The surface covered by this antibody Fv lay on a glutaredoxin domain-containing protein from Dictyostelia. It spanned helices and loops, with a patch of proline, tyrosine and cysteine flanked by charged side chains.

Target: MDKVRALIRAHKLIIFSKTTCPYCIRVKNLFKQLGVNPFVFEIDVEGDSSIQPALYEISKSRTVPQVFINEKFIGGCDDTMSLNNKNQLVPLLKEAGLL

Starting binder: VH: EVQLLESGGGLVQPGGSLRLSCAASGFTFSDFAMSWVRQAPGKGLEWVSTISRNGDNTYDAESVKGRFTISRDNSKNTLYLQMNSLRAEDTAVYYCAKRLGGGESFDEDENDFPWGQGTLVTVSS VL: QSALTQPRSVSGSPGQSVTISCTGTRSDIGGDYFVSWYQQHPGKAPKVIIYDVSKRPSGVPDRFSGSKSGNTASLTISGLQAEDEADYYCSAHVEYKTLFGGGTKVTVL

In silico complex, binder last:
């Protein structure tokens, strides 16, 4: 619980991810194309069993990826792609000072 | 086990209305975008409509735009399709499907992709 | 709408391989989108057998394989068995839309 909240507070853009997840790879690639470097927390590498329950308590989501900008949960892969397609993702990144 | 159960189909006259429901279980429904896909008798699969995980965004095929409205109630784990101004060409089995592009669940048992059995809509005079 | 092109039918003898093509454009199959394949037996709902171009859901035999090159995706069924006789559909998942192929009937001789 406290570790995940601290990570979300510490990083203006954070992706909770698994290295083997194709949806996570797509989201990481989108941010690279936009010229932004997210902090990426790879749940499957870290091995901390407290991370997934804490993410669910915060976001009410049990999926990866989970994307947070300015401490706000913006969603998973489909949500992030939808914001970008509607030209709403770049404004969020600018508000966060990442662009 | 991921399960989807469609209901609400039936026989209706052209110009009529029907509301389809899809009851979801075995996965965290609010984590996934959901779609309706239909199949006319003897024909292939045709995408109808998609709704985002929180319900804020909907996407409709041109053939149904303005006539069909997709919706969801995440508190009831239920997907809906309101079909108005029905036409003969809307005759099909309607399937509810979990969208593949949504994400990967922490719970491996939820990473299944079943479709329901479908519900038949017949539009005939 | 059938935006993706599949052959109407293919056939093979038990134990042989068949390949089904699915041709689209740079905007769908040729793009960075999920490509999936569905198997449908008569009177049954479709079942996902391949997702994300080449991945198999749990319980799908490894004789089913998928690939993509350029604007064409392919499903190969090796070691063909009688139960593989079914209709097969490809799809591309483009920005909340799903494009389907017209379907291919596989006949086991």
């Amino acid at each position: 619980m406290d570790k995940v909240r601290a990570l979300i507070r510490a990083h203006k853009l954070i992706i909770f991810s698994k290295t083997t997840c194709p949806y996570c790879i797509r989201v990481k690639n989108l941010f690279k194309q936009l010229g932004v470097n997210p902090f990426v927390f790879e749940i499957d590498v870290e091995g901390d069993s407290s991370i997934q329950p804490a993410l669910y308590e915060i976001s009410k989501s049990r999926t990866v990826p989970q994307v947070f900008i300015n401490e706000k949960f913006i969603g998973g892969c489909d949500d992030t792609m939808s914001l970008n397609n509607k030209n709403q993702l770049v404004p969020l990144l600018k508000e966060a000072g990442l662009l | 086990e991921v399960q989807l159960l469609e209901s609400g189909g039936g026989l209706v006259q052209p110009g009529g209305s029907l509301r389809l429901s899809c009851a979801a279980s075995g996965f965290t429904f609010s984590d996934f975008a959901m779609s309706w896909v239909r199949q006319a008798p003897g024909k292939g699969l045709e995408w109808v409509s998609t709704i985002s995980r929180n319900g804020d965004n909907t996407y409709d095929a041109e053939s149904v735009k303005g006539r069909f409205t997709i919706s969801r109630d995440n508190s009831k784990n239920t997907l809906y399709l309101q079909m108005n101004s029905l036409r003969a060409e809307d005759t099909a089995v309607y399937y509810c499907a979990k969208r593949l592009g949504g994400g990967e669940s922490f719970d491996e048992d939820e990473n299944d992709f079943p479709w329901g059995q479908g519900t038949l809509v017949t539009v005939s005079s | 709408q059938s935006a993706l092109t599949q052959p109407r039918s293919v056939s093979g003898s038990p134990g042989q391989s068949v390949t089904i093509s699915c041709t689209g454009t740079r905007s769908d199959i040729g793009g960075d989108y999920f490509v999936s394949w569905y198997q449908q037996h008569p009177g049954k709902a479709p079942k996902v057998i391949i997702y994300d171009v080449s991945k198999r859901p749990s319980g799908v035999p490894d004789r089913f394989s998928g690939s993509k090159s350029g604007n064409t995706a392919s499903l190969t069924i090796s070691g063909l068995q009688a139960e593989d006789e079914a209709d097969y559909y490809c799809s591309a998942h483009v920005e909340y839309k799903t494009l389907f192929g017209g379907g291919t009937k596989v006949t086991v001789l």

All structures and binding outcomes here came from computational prediction, not measurement. Binder residues are marked HC (heavy chain) or LC (light chain) and numbered sequentially along each chain; unmarked residues are the target's. The starting design was the first lead.

Step 1 changed HC G to F at position 101 and HC F to T at position 106, both in CDR-H3. The glycine had grazed Y23, C77 and D78, while the phenylalanine lay against Q52, L55, R62, T63 and V64. The variant was predicted to bind far less tightly than the current lead. No reliable pose emerged, so crowding at the first site and lost packing at the second remained guesses.

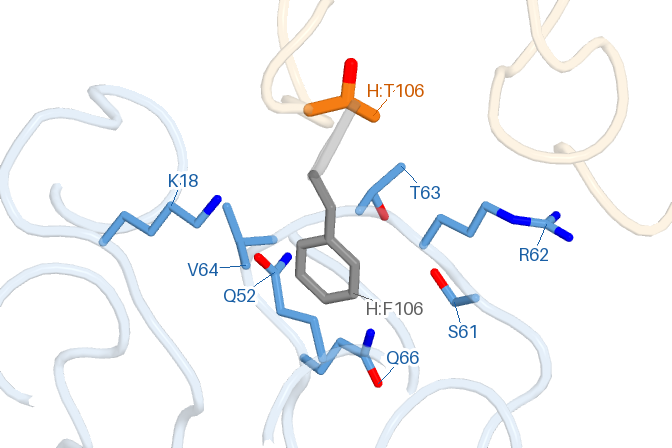
HC F to T at position 106 near Q52, R62, T63 and V64, with the old side chain gray, the new orange and target residues blue. Each close-up shows one of several predicted models, with close polar atoms joined by dashes; some don't hold up in repeat predictions, and the text doesn't count them.

Step 2 paired HC E to G at position 104 with LC F to L at position 34. The glutamate had packed against C21 and Y23, the phenylalanine against P22, Y23 and R26. Against the current lead, the pair lost on predicted affinity. HC G104 kept only a backbone hydrogen bond to V64, and LC L34 no longer reached R26. Either loss could have mattered.

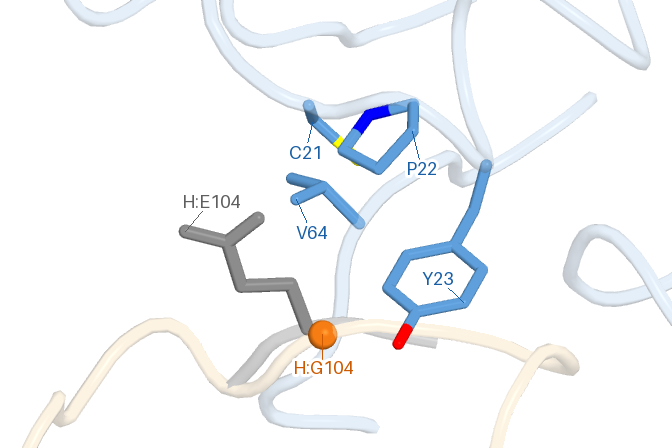
HC E to G at position 104, with C21, P22, Y23 and V64.

Step 3 made HC R to H at position 53 and HC E to W at position 104. The arginine had bonded to S61 and formed a salt bridge with D79; the glutamate lay on C21 and Y23. The modelled complex was more stable, and this became the current lead. HC H53 hydrogen-bonded to D79, while HC W104 added packing on P22. A broad ring plausibly suited this largely nonpolar patch, though neither substitution was tested alone.

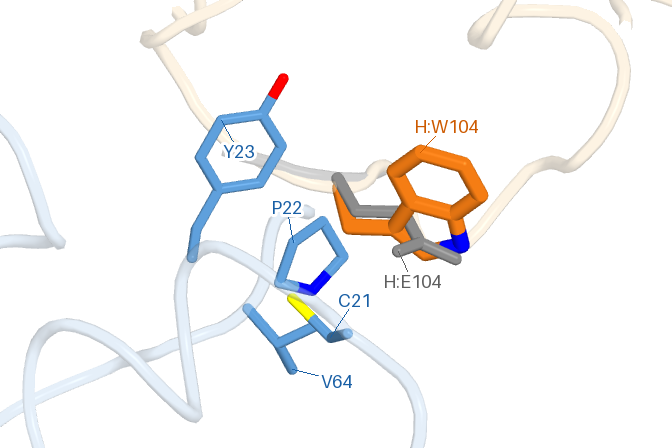
HC E to W at position 104, with C21, P22, Y23 and V64.

Step 4 introduced HC N to Y at position 57 and LC D to W at position 32. The asparagine had hydrogen-bonded to K86, and the aspartate's backbone to R26. Predicted binding was far looser, and the lead stood. HC Y57 rested on S82 and K86, but LC W32 made no lasting contact. Bulky rings apparently made poor replacements for one or both polar residues.

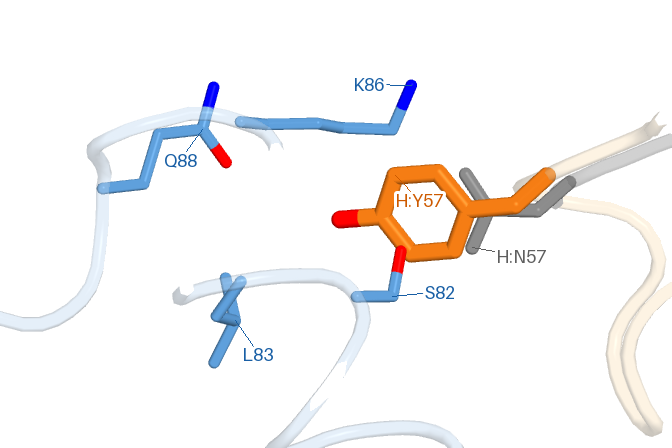
HC N to Y at position 57, with S82 and K86.

Step 5 combined HC W to D at position 104 with LC E to G at position 95. The tryptophan had covered C21, P22 and Y23, and the glutamate had hydrogen-bonded to N85. Computed affinity fell sharply. HC D104 lost P22, and LC G95 had no stable contact. The result fitted a preference for a large ring at HC 104, without isolating it.

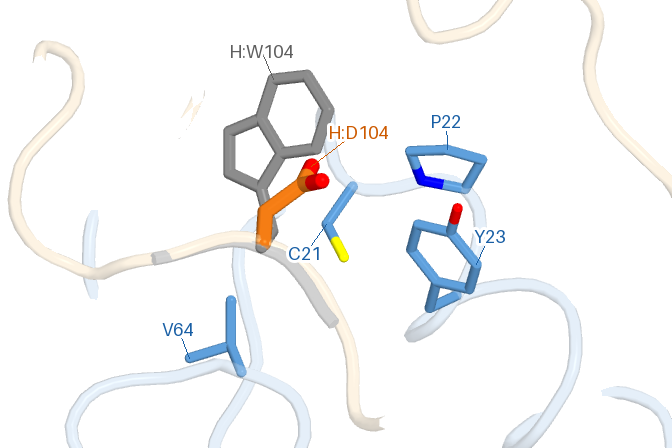
HC W to D at position 104, with C21, P22, Y23 and V64.

Step 6 changed LC K to R at position 55, where the lysine had only brushed T20 and P22. Taken alone, this substitution was predicted to tighten binding, and it joined the current lead. The arginine made no persistent target contact, so the contacts did not explain the gain.

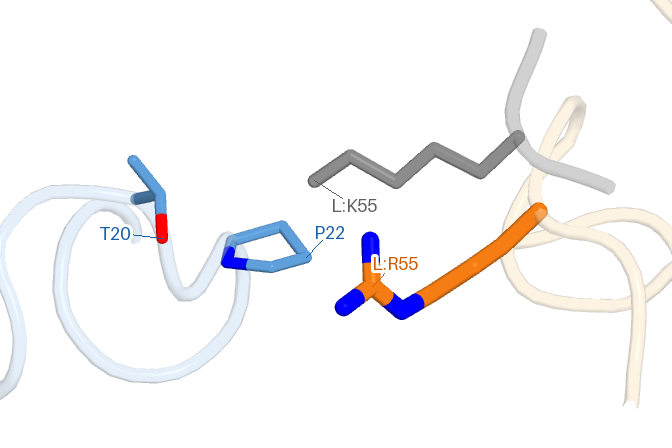
LC K to R at position 55, with T20 and P22.

Step 7 tried LC D to G at position 32 in CDR-L1. The aspartate now held R26 through both a backbone hydrogen bond and a salt bridge. The variant lost heavily on predicted affinity. Glycine scarcely reached R26, and although neighbouring LC G31 picked up a backbone bond to it, HC D31 rearranged its contacts too. Losing the negative charge, or loosening the loop, was the likely cost.

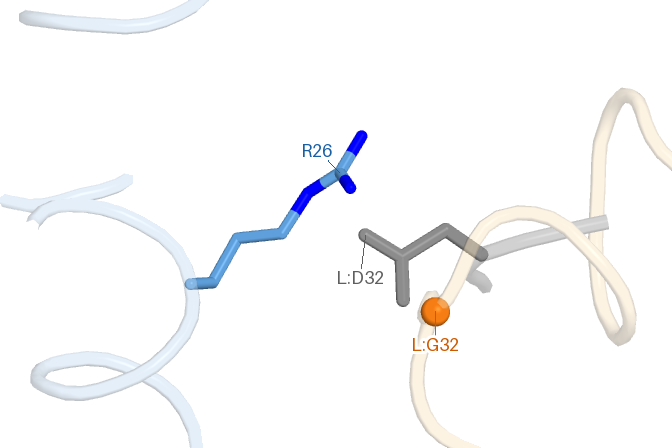
LC D to G at position 32, with R26.

Step 8 made LC D to M at position 52 and LC E to Q at position 95, which had hydrogen-bonded to Y23 and N85, respectively. The modelled complex was much less stable. LC M52 packed on P22 and Y23 without the bond, LC Q95 only skimmed M81 and N85, and several HC contacts disappeared. The added packing apparently could not repay these losses.

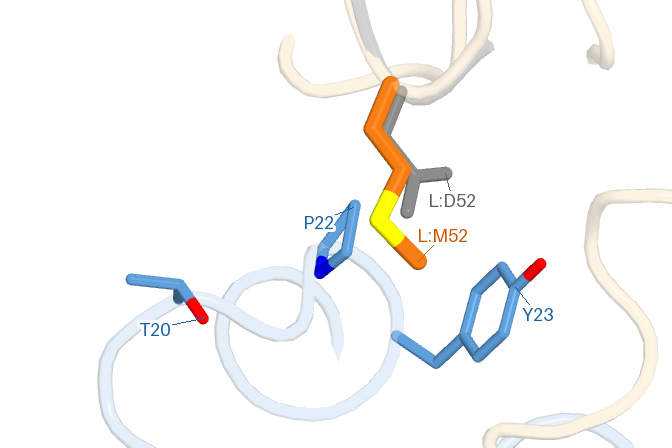
LC D to M at position 52, with T20, P22 and Y23 and the old binder overlaid on the new pose.

Step 9 brought HC G to D at position 101 and LC E to L at position 95. The glycine had lain loosely by Y23, C77 and D78; the glutamate had bonded to N85. Binding was predicted to be tighter, and both entered the current lead. HC D101 packed on D78 and bonded to it backbone to backbone, LC L95 packed on D78 and M81, and LC Y96 gained a hydrogen bond to D78. Closer fit there probably outweighed bringing two acids together.

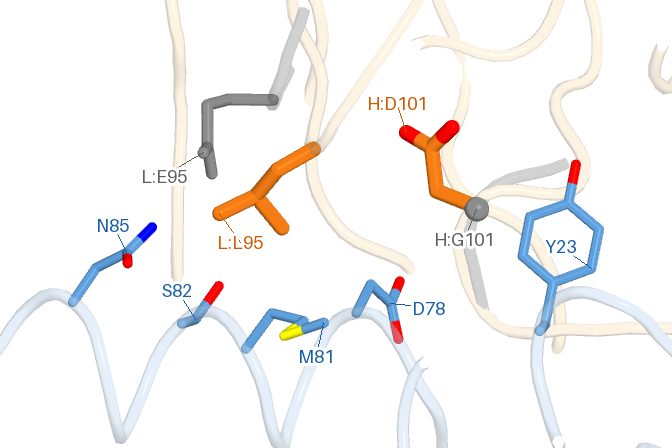
HC G to D at position 101 and LC E to L at position 95, with D78, M81 and N85.

Step 10 paired HC D to A at position 31 with LC D to N at position 32. The former had contacted R62 and T63, the latter R26. Computed affinity dropped steeply. HC A31 settled against Y56 and R62, LC N32 kept its backbone bond to R26, and HC contacts with C77, D78 and D79 were lost despite gains elsewhere. Removing acids beside two target arginines may have shifted the binder.

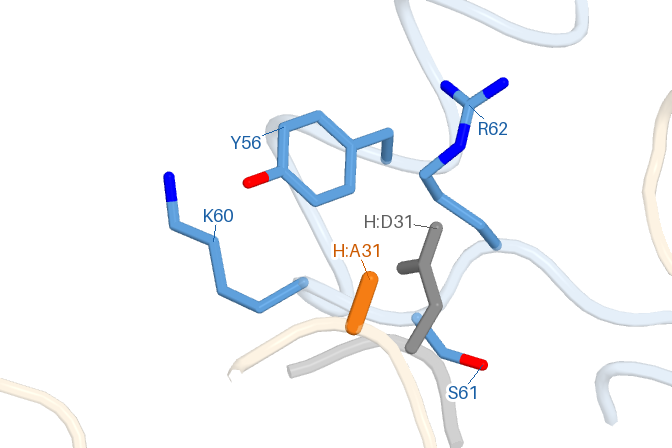
HC D to A at position 31, with Y56, S61 and R62 and the old binder overlaid on the new pose.

Step 11 revisited LC F to L at position 34, whose ring had touched P22, Y23 and R26. On its own, the substitution was expected to bind more tightly, and it was carried forward. Leucine kept P22 and Y23, perhaps fitting them more comfortably. This pointed to HC G104 as the liability in step 2, although the surrounding design had since changed.

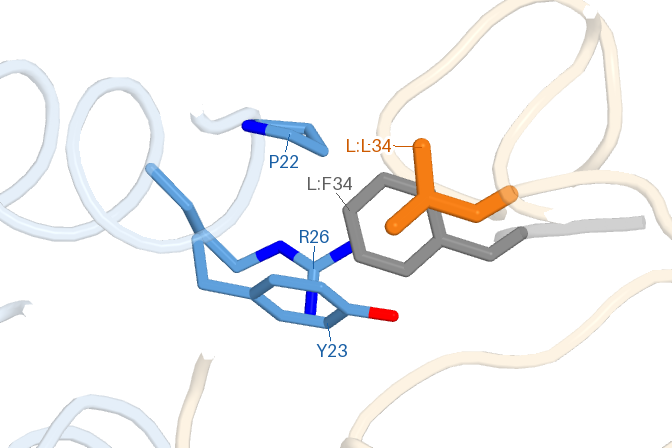
LC F to L at position 34, with P22, Y23 and R26.

Step 12 made HC F to V at position 32 and HC G to S at position 103. The phenylalanine had no consistent contact by then, and the glycine passed close to Y23, T63, V64 and P65. The pair lost by a wide margin on predicted affinity. HC V32 made no stable contact and HC S103 packed on T63, but the loop's backbone bonds to C77 and D78 broke. Its shape may have depended on glycine's flexibility.

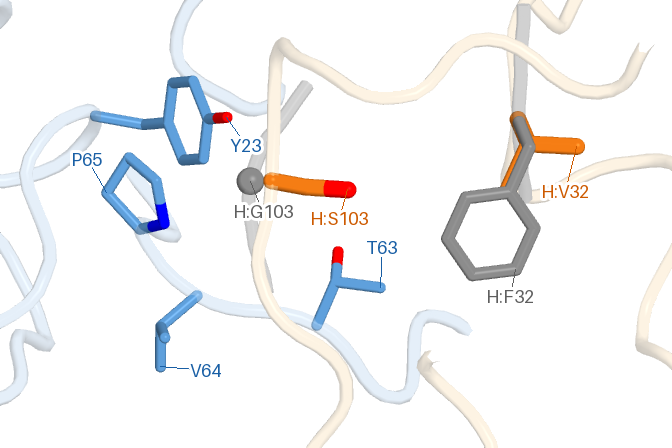
HC G to S at position 103 and HC F to V at position 32, with Y23, T63, V64 and P65.

Step 13 combined HC G to R at position 102 with LC L to D at position 95. The glycine had bonded to the C77 backbone, and the leucine had packed on D78 and M81. The modelled complex was about as stable as before, so the lead stayed. HC R102 formed a salt bridge with D79, and LC D95 one with R26. Losing the leucine's packing and the LC D32 bond to R26 may have cancelled those gains.

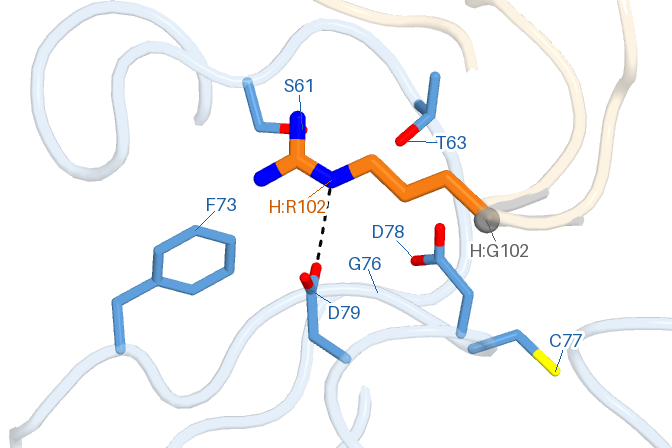
HC G to R at position 102, with C77, D78 and D79.

Step 14 changed HC N to D at position 57, the hydrogen-bond partner of K86. Predicted binding was looser than the current lead's. The aspartate gained a salt bridge to K86 and a bond to S82, yet HC D101 and HC G102 let go of D78 and C77. The local gain seemingly came at the expense of CDR-H3's seating.

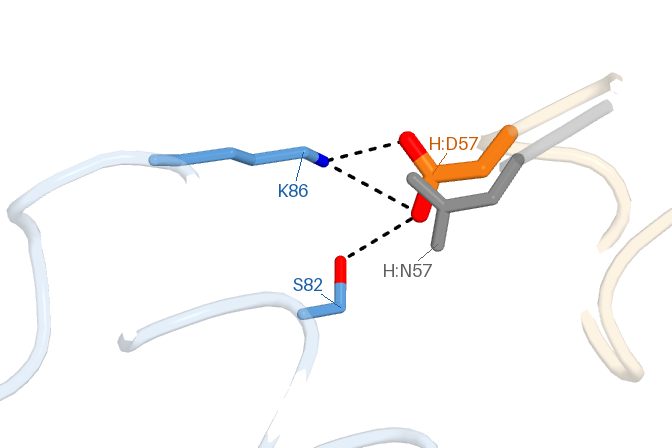
HC N to D at position 57, with S82 and K86.

Step 15 introduced LC H to I at position 93 and LC L to E at position 95. The histidine had lightly touched Y23 and R26, while the leucine lay on D78 and M81. Computed affinity decreased greatly. Neither new residue held a contact, and HC D101 and LC D32 lost their bonds to D78 and R26. Repulsion between the glutamate and D78 may have contributed.

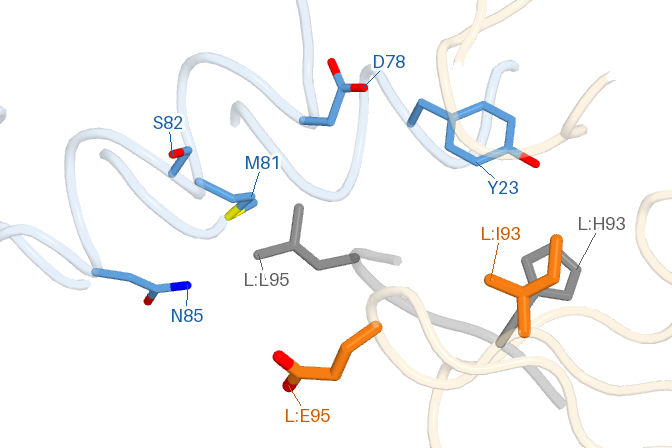
LC L to E at position 95 and LC H to I at position 93, with Y23, D78 and M81.

The best design was therefore the lead from step 11, carrying HC H53, D101 and W104 and LC L34, R55 and L95. Its interface was confidently modelled, and its predicted binding was far stronger than the starting design's.

Final binder: VH: EVQLLESGGGLVQPGGSLRLSCAASGFTFSDFAMSWVRQAPGKGLEWVSTISHNGDNTYDAESVKGRFTISRDNSKNTLYLQMNSLRAEDTAVYYCAKRLDGGWSFDEDENDFPWGQGTLVTVSS VL: QSALTQPRSVSGSPGQSVTISCTGTRSDIGGDYLVSWYQQHPGKAPKVIIYDVSRRPSGVPDRFSGSKSGNTASLTISGLQAEDEADYYCSAHVLYKTLFGGGTKVTVL

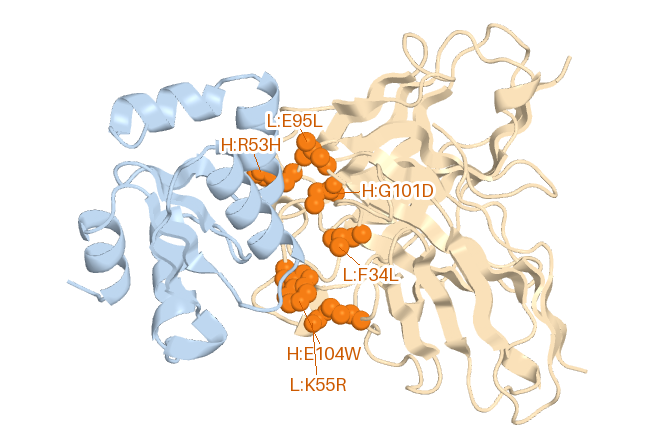
The final complex, with the target pale blue, the binder pale orange and side chains differing from the start as orange spheres.

The predictions favored nonpolar cover for C21, P22 and Y23, through tryptophan at HC 104 and leucine at LC 34. They favored aspartate at LC 32 facing R26, neutral asparagine at HC 57 facing K86 and, for reasons unexplained, arginine at LC 55. Paired substitutions gave less certain support to an aromatic at HC 106, leucine at LC 95 against M81, and hydrogen-bonding side chains at HC 53 and LC 52. CDR-H3 appeared to need its backbone seated on C77 and D78, with aspartate at HC 101 and glycine at HC 103. The changes to avoid were shrinking HC 104 or HC 106, removing the acid at LC 32, and adding salt bridges that cost existing contacts.